# An antibody Fv against a bacteriophage protein

The starting design is an antibody Fv, a pair of heavy-chain and light-chain variable domains, with no well-defined position on its target. The target is a bacteriophage protein, or possibly one domain of it.

Target sequence: MDTNTFTKGIYTAKAHTRKADGGQFEGYVILTRDEGDTPDNTVYEVGATSSSEEEAFEEAKALAHRILGEIEL

Starting design: VH: EVQLVESGGGVVQPGGSLRLSCVASGFTFSHFAMNWVRQAPGKGLEWVAFVSYDGSNKYYAESVRGRFTISRDDSKNTVFLQMDSLRPEDTAIYYCAKDERVNVRGGGRPLLQHWGQGTLVTVSS VL: QSALTQPASVSGSPGQSITISCTGTTSDIGGYNYVSWYQQHPGKAPKAIIFDVDIRLSGISNRFSGSKFGNTASLTISGLQAEDEADYYCAAYGKGKSSLFGGGTKVTVL

Predicted starting complex, target first:
Amino acid sequence: MDTNTFTKGIYTAKAHTRKADGGQFEGYVILTRDEGDTPDNTVYEVGATSSSEEEAFEEAKALAHRILGEIEL
Amino acid sequence: EVQLVESGGGVVQPGGSLRLSCVASGFTFSHFAMNWVRQAPGKGLEWVAFVSYDGSNKYYAESVRGRFTISRDDSKNTVFLQMDSLRPEDTAIYYCAKDERVNVRGGGRPLLQHWGQGTLVTVSS
Amino acid sequence: QSALTQPASVSGSPGQSITISCTGTTSDIGGYNYVSWYQQHPGKAPKAIIFDVDIRLSGISNRFSGSKFGNTASLTISGLQAEDEADYYCAAYGKGKSSLFGGGTKVTVL
């Protein structure tokens, strides 16, 4: 099971990181809504940077949980 | 389903004005930045303007700066492009495009998954 | 003035791999990882396929991949198919928080 991937109904939230300026890292989440053949993608930024990729990833996972928690099925 | 519907295109003489509208549905409009992108007949894409999700930041291509103004009205789920001092080189299909990133204030991070059908602007004498 | 440079056309036979380049400067592609790629079939609005250099949108075939080296981003299409025949555009960060598009590449499937 991929620990960066969380689901609720037709929604899937995947946590990601990327490199940022000054050796920092940024977390983000891709939220996918799959209603048949044409998935809809939405990107959420954590907004803050972290000095380690692991910290940025933990922030992104926390954000993924918050996003899914706001969705009413 | 996300839908973007542009309107307001037409034929206008050089020096004239047009106002384009793009009505959005199927998403929480106030969470997303919006863009205008144009494509002259037989040519490539050219980004034109950006407005942040909260309307606080607006950015323009150098080719239109000072002549075009982007704005948004969240109560109507609508983004506008006011085009003044139009030139023949402004002739293009104008697309409204939704940025897929939530709560974006800054430009320069294009991720335009949803586009409208486009509205044609022709500037000729 | 800071248009991103793409080849005007690229062609390949079904099943082959092709690569489309997108070259900018240290101020755009070289300095930032905000490259996205768009596919446009004739008469249609563009469709996003890849963002942030190499991240594929959900629903996009894994035959599409992205990469970047220095000031050049690349889109690779493996297992080329007839439906891949389209115009392809890169987009990137531009000066003053603008966005830049490349000039477009027409892909022909032979």
């Amino acid at each position: 099971m991929d620990t960066n991937t969380f689901t609720k109904g037709i929604y899937t939230a995947k946590a990601h990181t990327r490199k940022a300026d000054g050796g920092q890292f940024e977390g983000y989440v891709i939220l996918t809504r799959d209603e048949g053949d044409t998935p809809d993608n939405t990107v959420y930024e954590v907004g803050a940077t972290s000095s380690s990729e692991e910290e940025a990833f933990e922030e992104a996972k926390a954000l993924a949980h918050r996003i899914l928690g706001e969705i009413e099925l | 389903e996300v839908q973007l519907v542009e309107s307001g295109g037409g034929v206008v003489q050089p020096g004239g004005s047009l106002r384009l509208s793009c009505v959005a549905s199927g998403f929480t409009f106030s969470h997303f930045a919006m863009n205008w992108v144009r494509q002259a007949p037989g040519k490539g894409l050219e980004w034109v303007a950006f407005v942040s999700y909260d309307g606080s930041n607006k950015y323009y291509a150098e080719s239109v700066r000072g002549r075009f103004t982007i704005s948004r009205d969240d109560s109507k789920n609508t983004v506008f492009l006011q085009m003044d001092s139009l030139r023949p080189e402004d002739t293009a299909i104008y697309y409204c495009a939704k940025d897929e990133r939530v709560n974006v204030r800054g430009g320069g991070r294009p991720l335009l998954q949803h586009w409208g059908q486009g509205t044609l602007v022709t500037v000729s004498s | 003035q800071s248009a991103l440079t793409q080849p005007a056309s690229v062609s390949g036979s079904p099943g082959q791999s092709i690569t489309i380049s997108c070259t900018g400067t240290t101020s755009d592609i070289g300095g930032y990882n905000y490259v996205s790629w768009y596919q446009q079939h004739p008469g249609k609005a563009p469709k996003a396929i890849i963002f942030d250099v190499d991240i594929r949108l959900s629903g996009i075939s894994n035959r599409f991949s992205g990469s970047k080296f220095g000031n050049t981003a690349s889109l690779t299409i493996s297992g080329l198919q007839a439906e891949d025949e389209a115009d392809y555009y890169c987009a990137a960060y531009g000066k003053g928080k603008s966005s830049l598009f490349g000039g477009g590449t027409k892909v022909t499937v032979l």

All structures and binding effects here are computed rather than measured, and may be mistaken. Numbering runs sequentially along each chain. Each step modifies the current lead, meaning the best design so far.

## Step 1: heavy-chain G26A

Problem: Gly26 in CDR-H1 has no established contacts. What does adding a methyl group do?

Solution: Predicted binding is essentially unchanged. The Fv still has no settled position, and the starting design stays.

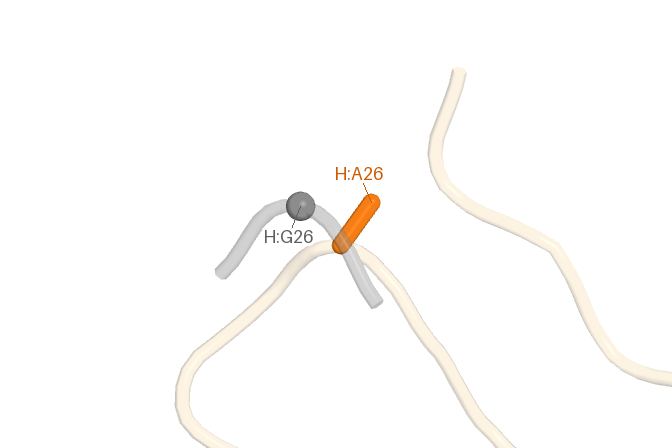
Heavy-chain G26A has no target residue near enough to draw; close-ups show old side chains in gray, new ones in orange and target residues in blue. Throughout, dashed lines are the polar contacts of just the one model drawn; only those that persist from model to model count as bonds in the text.

## Step 2: heavy-chain R101H, light-chain Y34I and D52N

Problem: These CDR-H3, CDR-L1 and CDR-L2 residues have no known partners. How does replacing two charges and an aromatic ring affect the design?

Solution: The trio is predicted to diminish binding and is dropped. No reliable interface emerges to explain why.

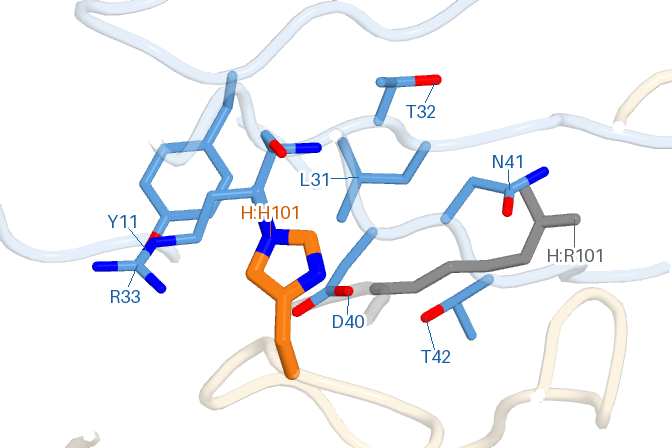
Heavy-chain R101H is shown with target residues including Asp40, Asn41 and Thr42.

## Step 3: light-chain I55F

Problem: Ile55 in CDR-L2 has no assigned contacts. What happens with a larger, aromatic side chain?

Solution: Phenylalanine is predicted to be harmful, so Ile55 stays. The placement remains too uncertain to suggest a cause.

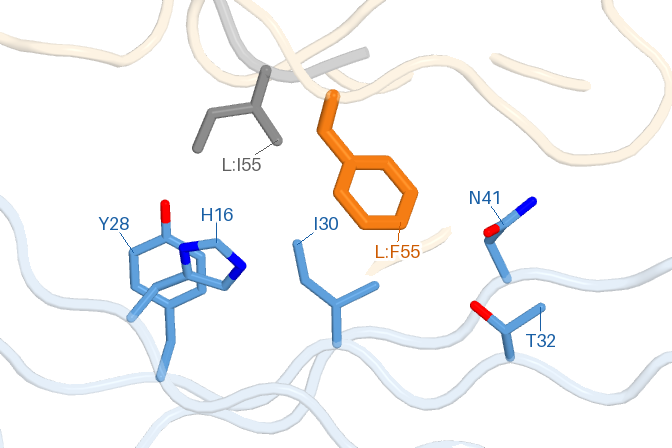
Light-chain I55F appears with target residues including His16, Tyr28 and Ile30.

## Step 4: light-chain L57Q

Problem: Leu57, also in CDR-L2, likewise lacks a known partner. How does polar glutamine compare?

Solution: The substitution is predicted to diminish binding and is discarded. Again, no dependable contacts account for it.

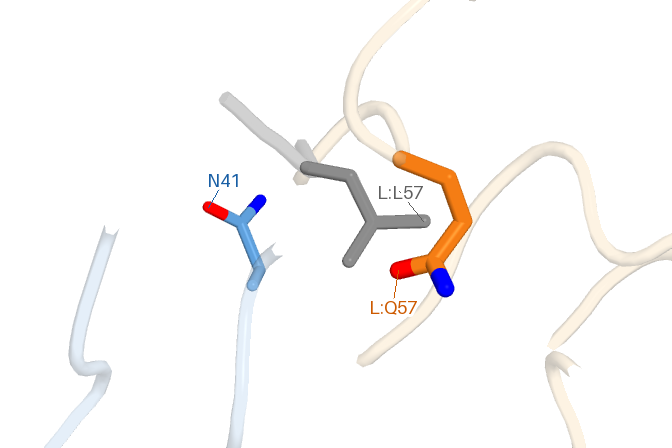
Light-chain L57Q is shown beside target Asn41.

## Step 5: heavy-chain E100N

Problem: Glu100 in CDR-H3 has no defined contacts. What follows from swapping its acid for a shorter, neutral amide?

Solution: E100N is predicted to boost binding, and the variant becomes the current lead. The Fv now takes a definite position. Asn100 hydrogen-bonds to target Asp40 and the backbone of Asn41, rests against Asn41, and forms a backbone-to-backbone hydrogen bond with Val43. Glutamate was probably repelled by Asp40, whereas asparagine can donate a hydrogen bond to it.

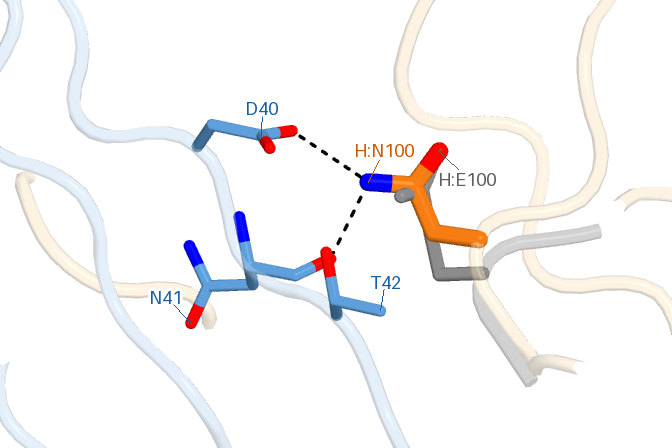
Heavy-chain E100N appears with target Asp40, Asn41 and Thr42.

## Step 6: heavy-chain V102Y, N103D and Q113S, light-chain K97S

Problem: Val102 pairs its backbone with target Val43 and leans on Tyr44, while Gln113 hydrogen-bonds to the backbone of target Pro39 and Asn41. Asn103 and Lys97 make no lasting contact. How does this set fare?

Solution: It is predicted to diminish binding sharply and is dropped. The Fv loses its defined position. Tyrosine may crowd the backbone pairing, or serine may fall short of the target loop.

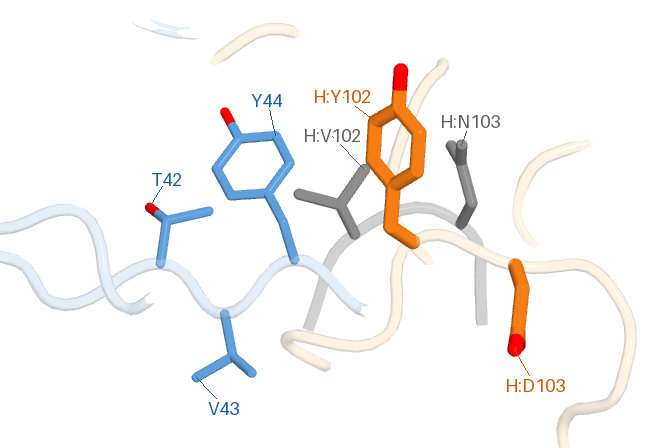
Heavy-chain V102Y and N103D are shown with target Thr42, Val43 and Tyr44.

## Step 7: heavy-chain G26P, F32H and N100S, light-chain F51V

Problem: Gly26 hydrogen-bonds through its backbone to target Arg33, Phe32 lies against Thr42, and Asn100 engages Asp40, Asn41 and Val43. Framework Phe51 also touches target Val43. What does replacing all four do?

Solution: The prediction is that this is very harmful, so the current lead stays. No clear interface survives. Serine may not reproduce the amide's hydrogen bonds, and losing two phenylalanines removes hydrophobic surface, but these effects cannot be separated.

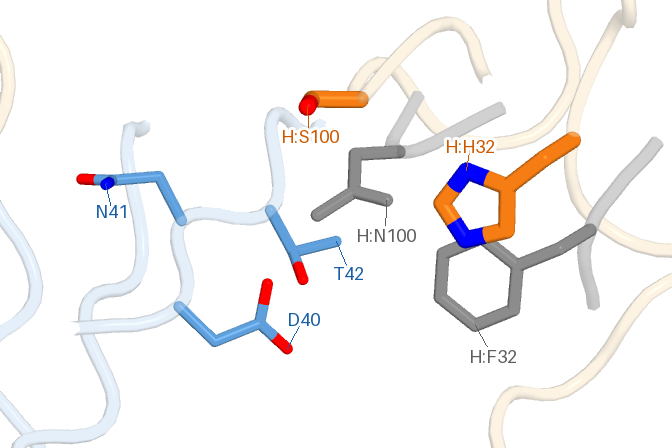
Heavy-chain N100S and F32H appear with target Asp40, Asn41 and Thr42.

## Step 8: light-chain N33D and Y93K

Problem: Neither Asn33 in CDR-L1 nor Tyr93 in CDR-L3 keeps contact with the target. What does charging both positions do?

Solution: The pair is predicted to be harmless, with no real gain, and is not kept. Asp33 only grazes target Lys19, and Lys93 finds no steady partner, which probably explains the indifference.

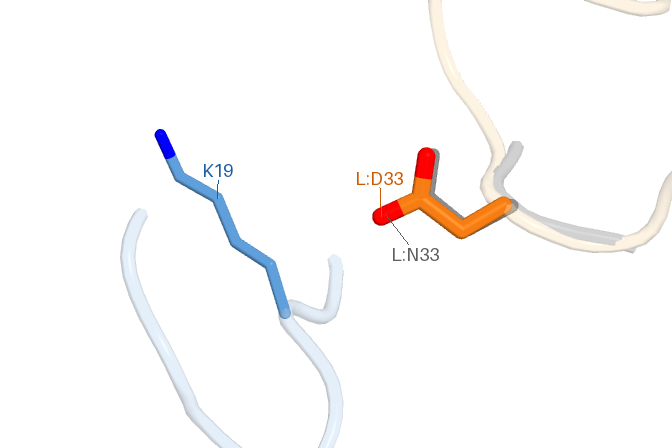
Light-chain N33D is shown beside target Lys19.

## Step 9: light-chain L57N and S58Q

Problem: Leu57 rests on target Asn41. Ser58 hydrogen-bonds to target Thr32 and Asn41 and nestles against Thr32 and Pro39. How do two amides compare?

Solution: Predicted binding falls steeply, and both are rejected. The Fv's placement becomes uncertain. Glutamine may be too long for serine's niche, and asparagine may fit less well than leucine.

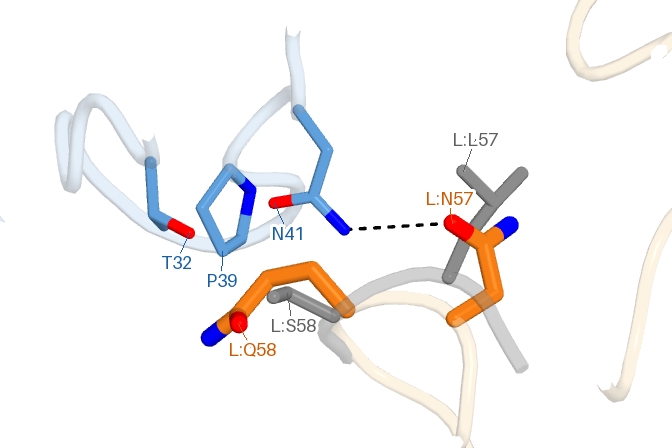
Light-chain S58Q and L57N appear with target Thr32, Pro39 and Asn41.

## Step 10: heavy-chain L111Y, light-chain G31T and Y93K

Problem: Leu111 in CDR-H3 brushes target Val43, while Gly31 and Tyr93 have no steady partners. What comes of changing them together?

Solution: The combination is predicted to be very harmful and is discarded. The interface becomes undefined, and the earlier contacts offer little explanation. Y93K was tolerated in step 8, so suspicion falls on the other two; threonine might restrict a CDR-L1 shape that glycine permits.

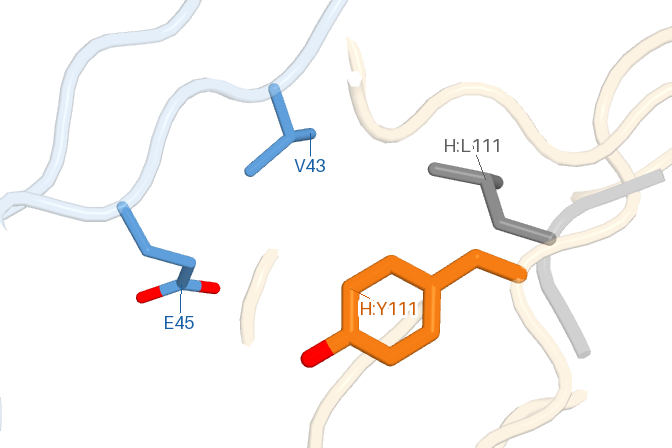
Heavy-chain L111Y is shown with target Val43 and Glu45.

## Step 11: heavy-chain S30D, N100S, V102P and Q113A

Problem: Ser30 has no lasting contact, but Asn100, Val102 and Gln113 together hydrogen-bond along target Pro39 to Val43. What is the effect of these replacements?

Solution: They are predicted to diminish binding greatly, and none is kept. The Fv has no reliable position. Proline lacks a backbone NH and alanine has no polar side chain, so several hydrogen bonds may fail at once.

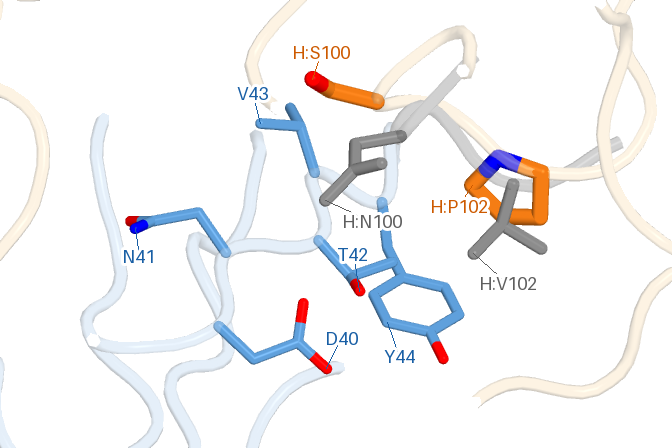
Heavy-chain N100S and V102P appear with target Asp40 through Tyr44.

## Step 12: heavy-chain R101Y and L111V

Problem: Arg101 lies against target Val43, which Leu111 touches lightly. How do a ring and a smaller branched side chain serve here?

Solution: A large predicted loss leaves the current lead in place. The variant has no settled interface. Arginine's flexibility and charge may suit this spot near target Glu45, though L111V could contribute.

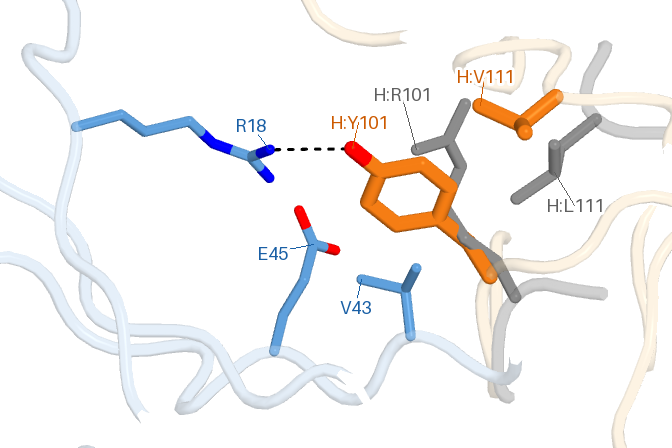
Heavy-chain R101Y and L111V are shown with target Arg18, Val43 and Glu45.

## Step 13: light-chain F51Y and L57I

Problem: Phe51 contacts target Val43, and Leu57 contacts target Asn41. What do an added hydroxyl and a shifted branch do?

Solution: Although conservative, the pair is predicted to be very harmful and is dropped. The Fv no longer sits in a defined way, suggesting that at least one position needs a precise shape.

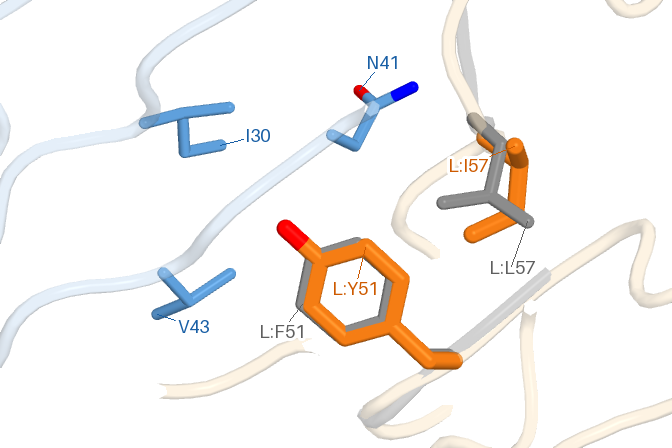
Light-chain F51Y and L57I appear with target Ile30, Asn41 and Val43.

## Step 14: heavy-chain V102I

Problem: Val102 shares a backbone hydrogen bond with target Val43 and presses against Tyr44. What does one more carbon do?

Solution: This alone is predicted to diminish binding sharply, so valine stays. The defined interface disappears. Room beside target Tyr44 may be tight enough that extra bulk disturbs the backbone pairing.

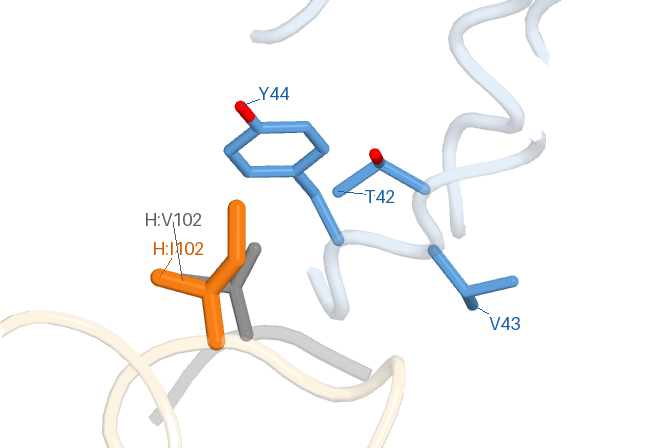
Heavy-chain V102I is shown with target Thr42, Val43 and Tyr44.

## Step 15: heavy-chain H31L, N100S, V102P and Q113A

Problem: His31 has no steady partner, while the other three engage target Pro39 through Tyr44. How do the CDR-H3 substitutions of step 11 behave alongside H31L?

Solution: Again the set is predicted to be very harmful, and it is rejected. No stable placement appears. The three shared substitutions are the likely cause, though none is isolated.

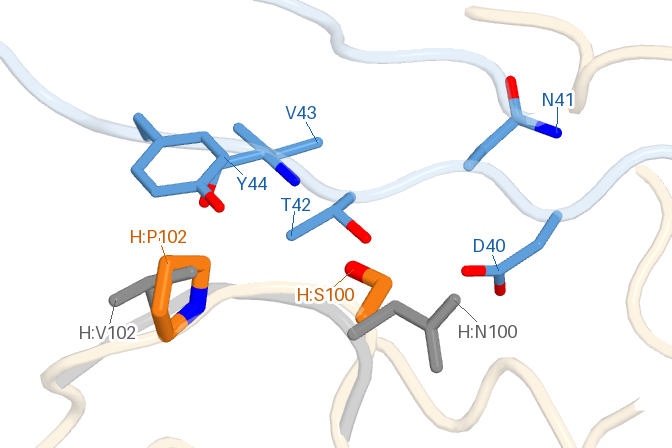
Heavy-chain V102P and N100S appear with target Asp40 through Tyr44.

## Step 16: heavy-chain L111Y, light-chain Y32R and N33D

Problem: Leu111 skims target Val43, and CDR-L1 residues Tyr32 and Asn33 make no lasting contact. What happens with a tyrosine and two opposite charges?

Solution: Together they are predicted to boost binding, giving a new current lead. Tyr111 hydrogen-bonds to target Arg18. Arg32 rests on target Ala20 and forms a salt bridge with Asp21, while Asp33 lies against Lys19 and hydrogen-bonds to its backbone. Heavy-chain Arg109 gains a salt bridge, and light-chain Tyr34 a hydrogen bond, with target Glu26, although heavy-chain Asn100 loses its close fit against Asn41.

The gain probably comes from engaging a second, charged patch. L111Y and N33D each appeared earlier without benefit, so Y32R or the combination may be what matters.

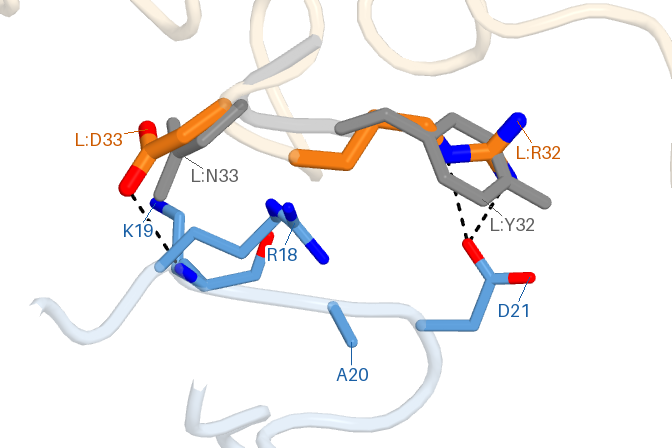
Light-chain N33D and Y32R are shown with target Arg18, Lys19, Ala20 and Asp21.

## Step 17: heavy-chain V104A and P110I

Problem: In CDR-H3, Val104 just reaches target Glu45, and Pro110 has no steady contact. What follows from trimming one and freeing the other's backbone?

Solution: The pair is predicted to be helpful and joins the current lead. Neither new residue holds contact with the target, but Asn100 regains its fit against target Asn41, and Gln113 gains a hydrogen bond to that residue. The benefit may be indirect, through loop shape.

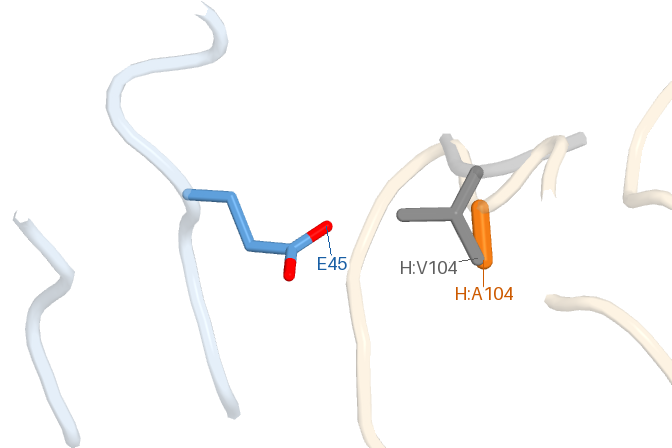
Heavy-chain V104A appears beside target Glu45.

## Step 18: heavy-chain R105T, light-chain D54S, Y93K and K97D

Problem: None of these residues, in CDR-H3, CDR-L2 and CDR-L3, touches the target consistently. What does rearranging charges here do?

Solution: The set is predicted to boost binding and is kept. Of the four, only Lys93 reaches the target, grazing Asp21. Heavy-chain Tyr111 now rests on target Val43 and light-chain Arg32 on Asp21, while heavy-chain Arg109 loses a salt bridge with target Glu45. These shifts do not clearly explain the gain or single out a substitution.

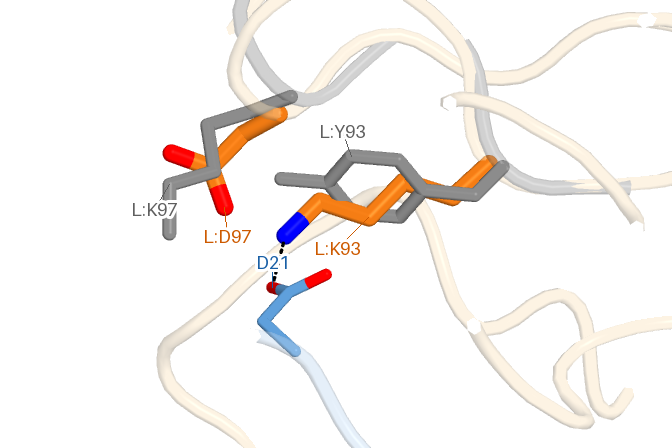
Light-chain Y93K and K97D are shown with target Asp21.

## The resulting design

The best design overall comes from step 18. It carries heavy-chain E100N, V104A, R105T, P110I and L111Y, and light-chain Y32R, N33D, D54S, Y93K and K97D. Its predicted binding is far better than the start's, with moderate confidence in the interface.

Final design: VH: EVQLVESGGGVVQPGGSLRLSCVASGFTFSHFAMNWVRQAPGKGLEWVAFVSYDGSNKYYAESVRGRFTISRDDSKNTVFLQMDSLRPEDTAIYYCAKDNRVNATGGGRIYLQHWGQGTLVTVSS VL: QSALTQPASVSGSPGQSITISCTGTTSDIGGRDYVSWYQQHPGKAPKAIIFDVSIRLSGISNRFSGSKFGNTASLTISGLQAEDEADYYCAAKGKGDSSLFGGGTKVTVL

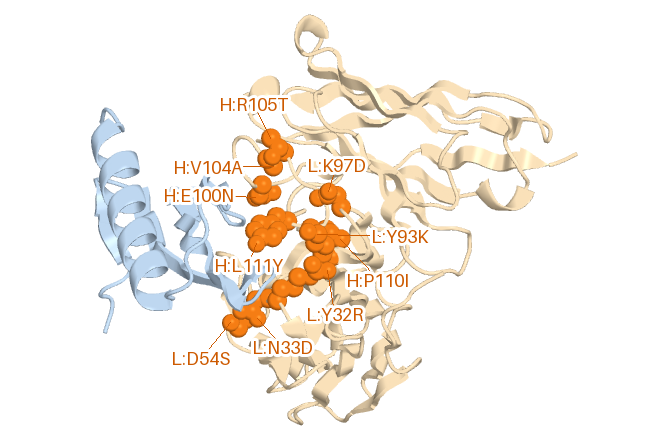
The final complex shows the target in pale blue and the binder in pale orange, with side chains that differ from the start as orange spheres.

## What this target wants from a binder

Along target Pro39 to Tyr44, the predictions favor hydrogen bonding and a close fit. The clearest choices are heavy-chain Asn100, a neutral amide beside target Asp40, and compact Val102, whose backbone pairs with target Val43. Heavy-chain Gln113 and His114 add hydrogen bonds, and Phe32 and Arg101 add surface contact. Light-chain Leu57 and small, polar Ser58 meet target Asn41.

Around target Arg18 to Glu26, they favor complementary charges and hydroxyl-bearing rings. Light-chain Arg32 pairs with target Asp21, Asp52 with Arg18, and Tyr34 with Glu26, while Asp33 holds the Lys19 backbone. Heavy-chain Tyr111 reaches target Arg18, and Arg109 pairs with Glu26 despite lying near the like-charged Arg18.

The predictions argue against glutamate at heavy-chain 100, extra bulk at heavy-chain 102, phenylalanine at light-chain 55 and glutamine at light-chain 57. They also disfavor replacing several hydrogen-bonding residues at once, leaving more freedom at loop positions outside the main contacts.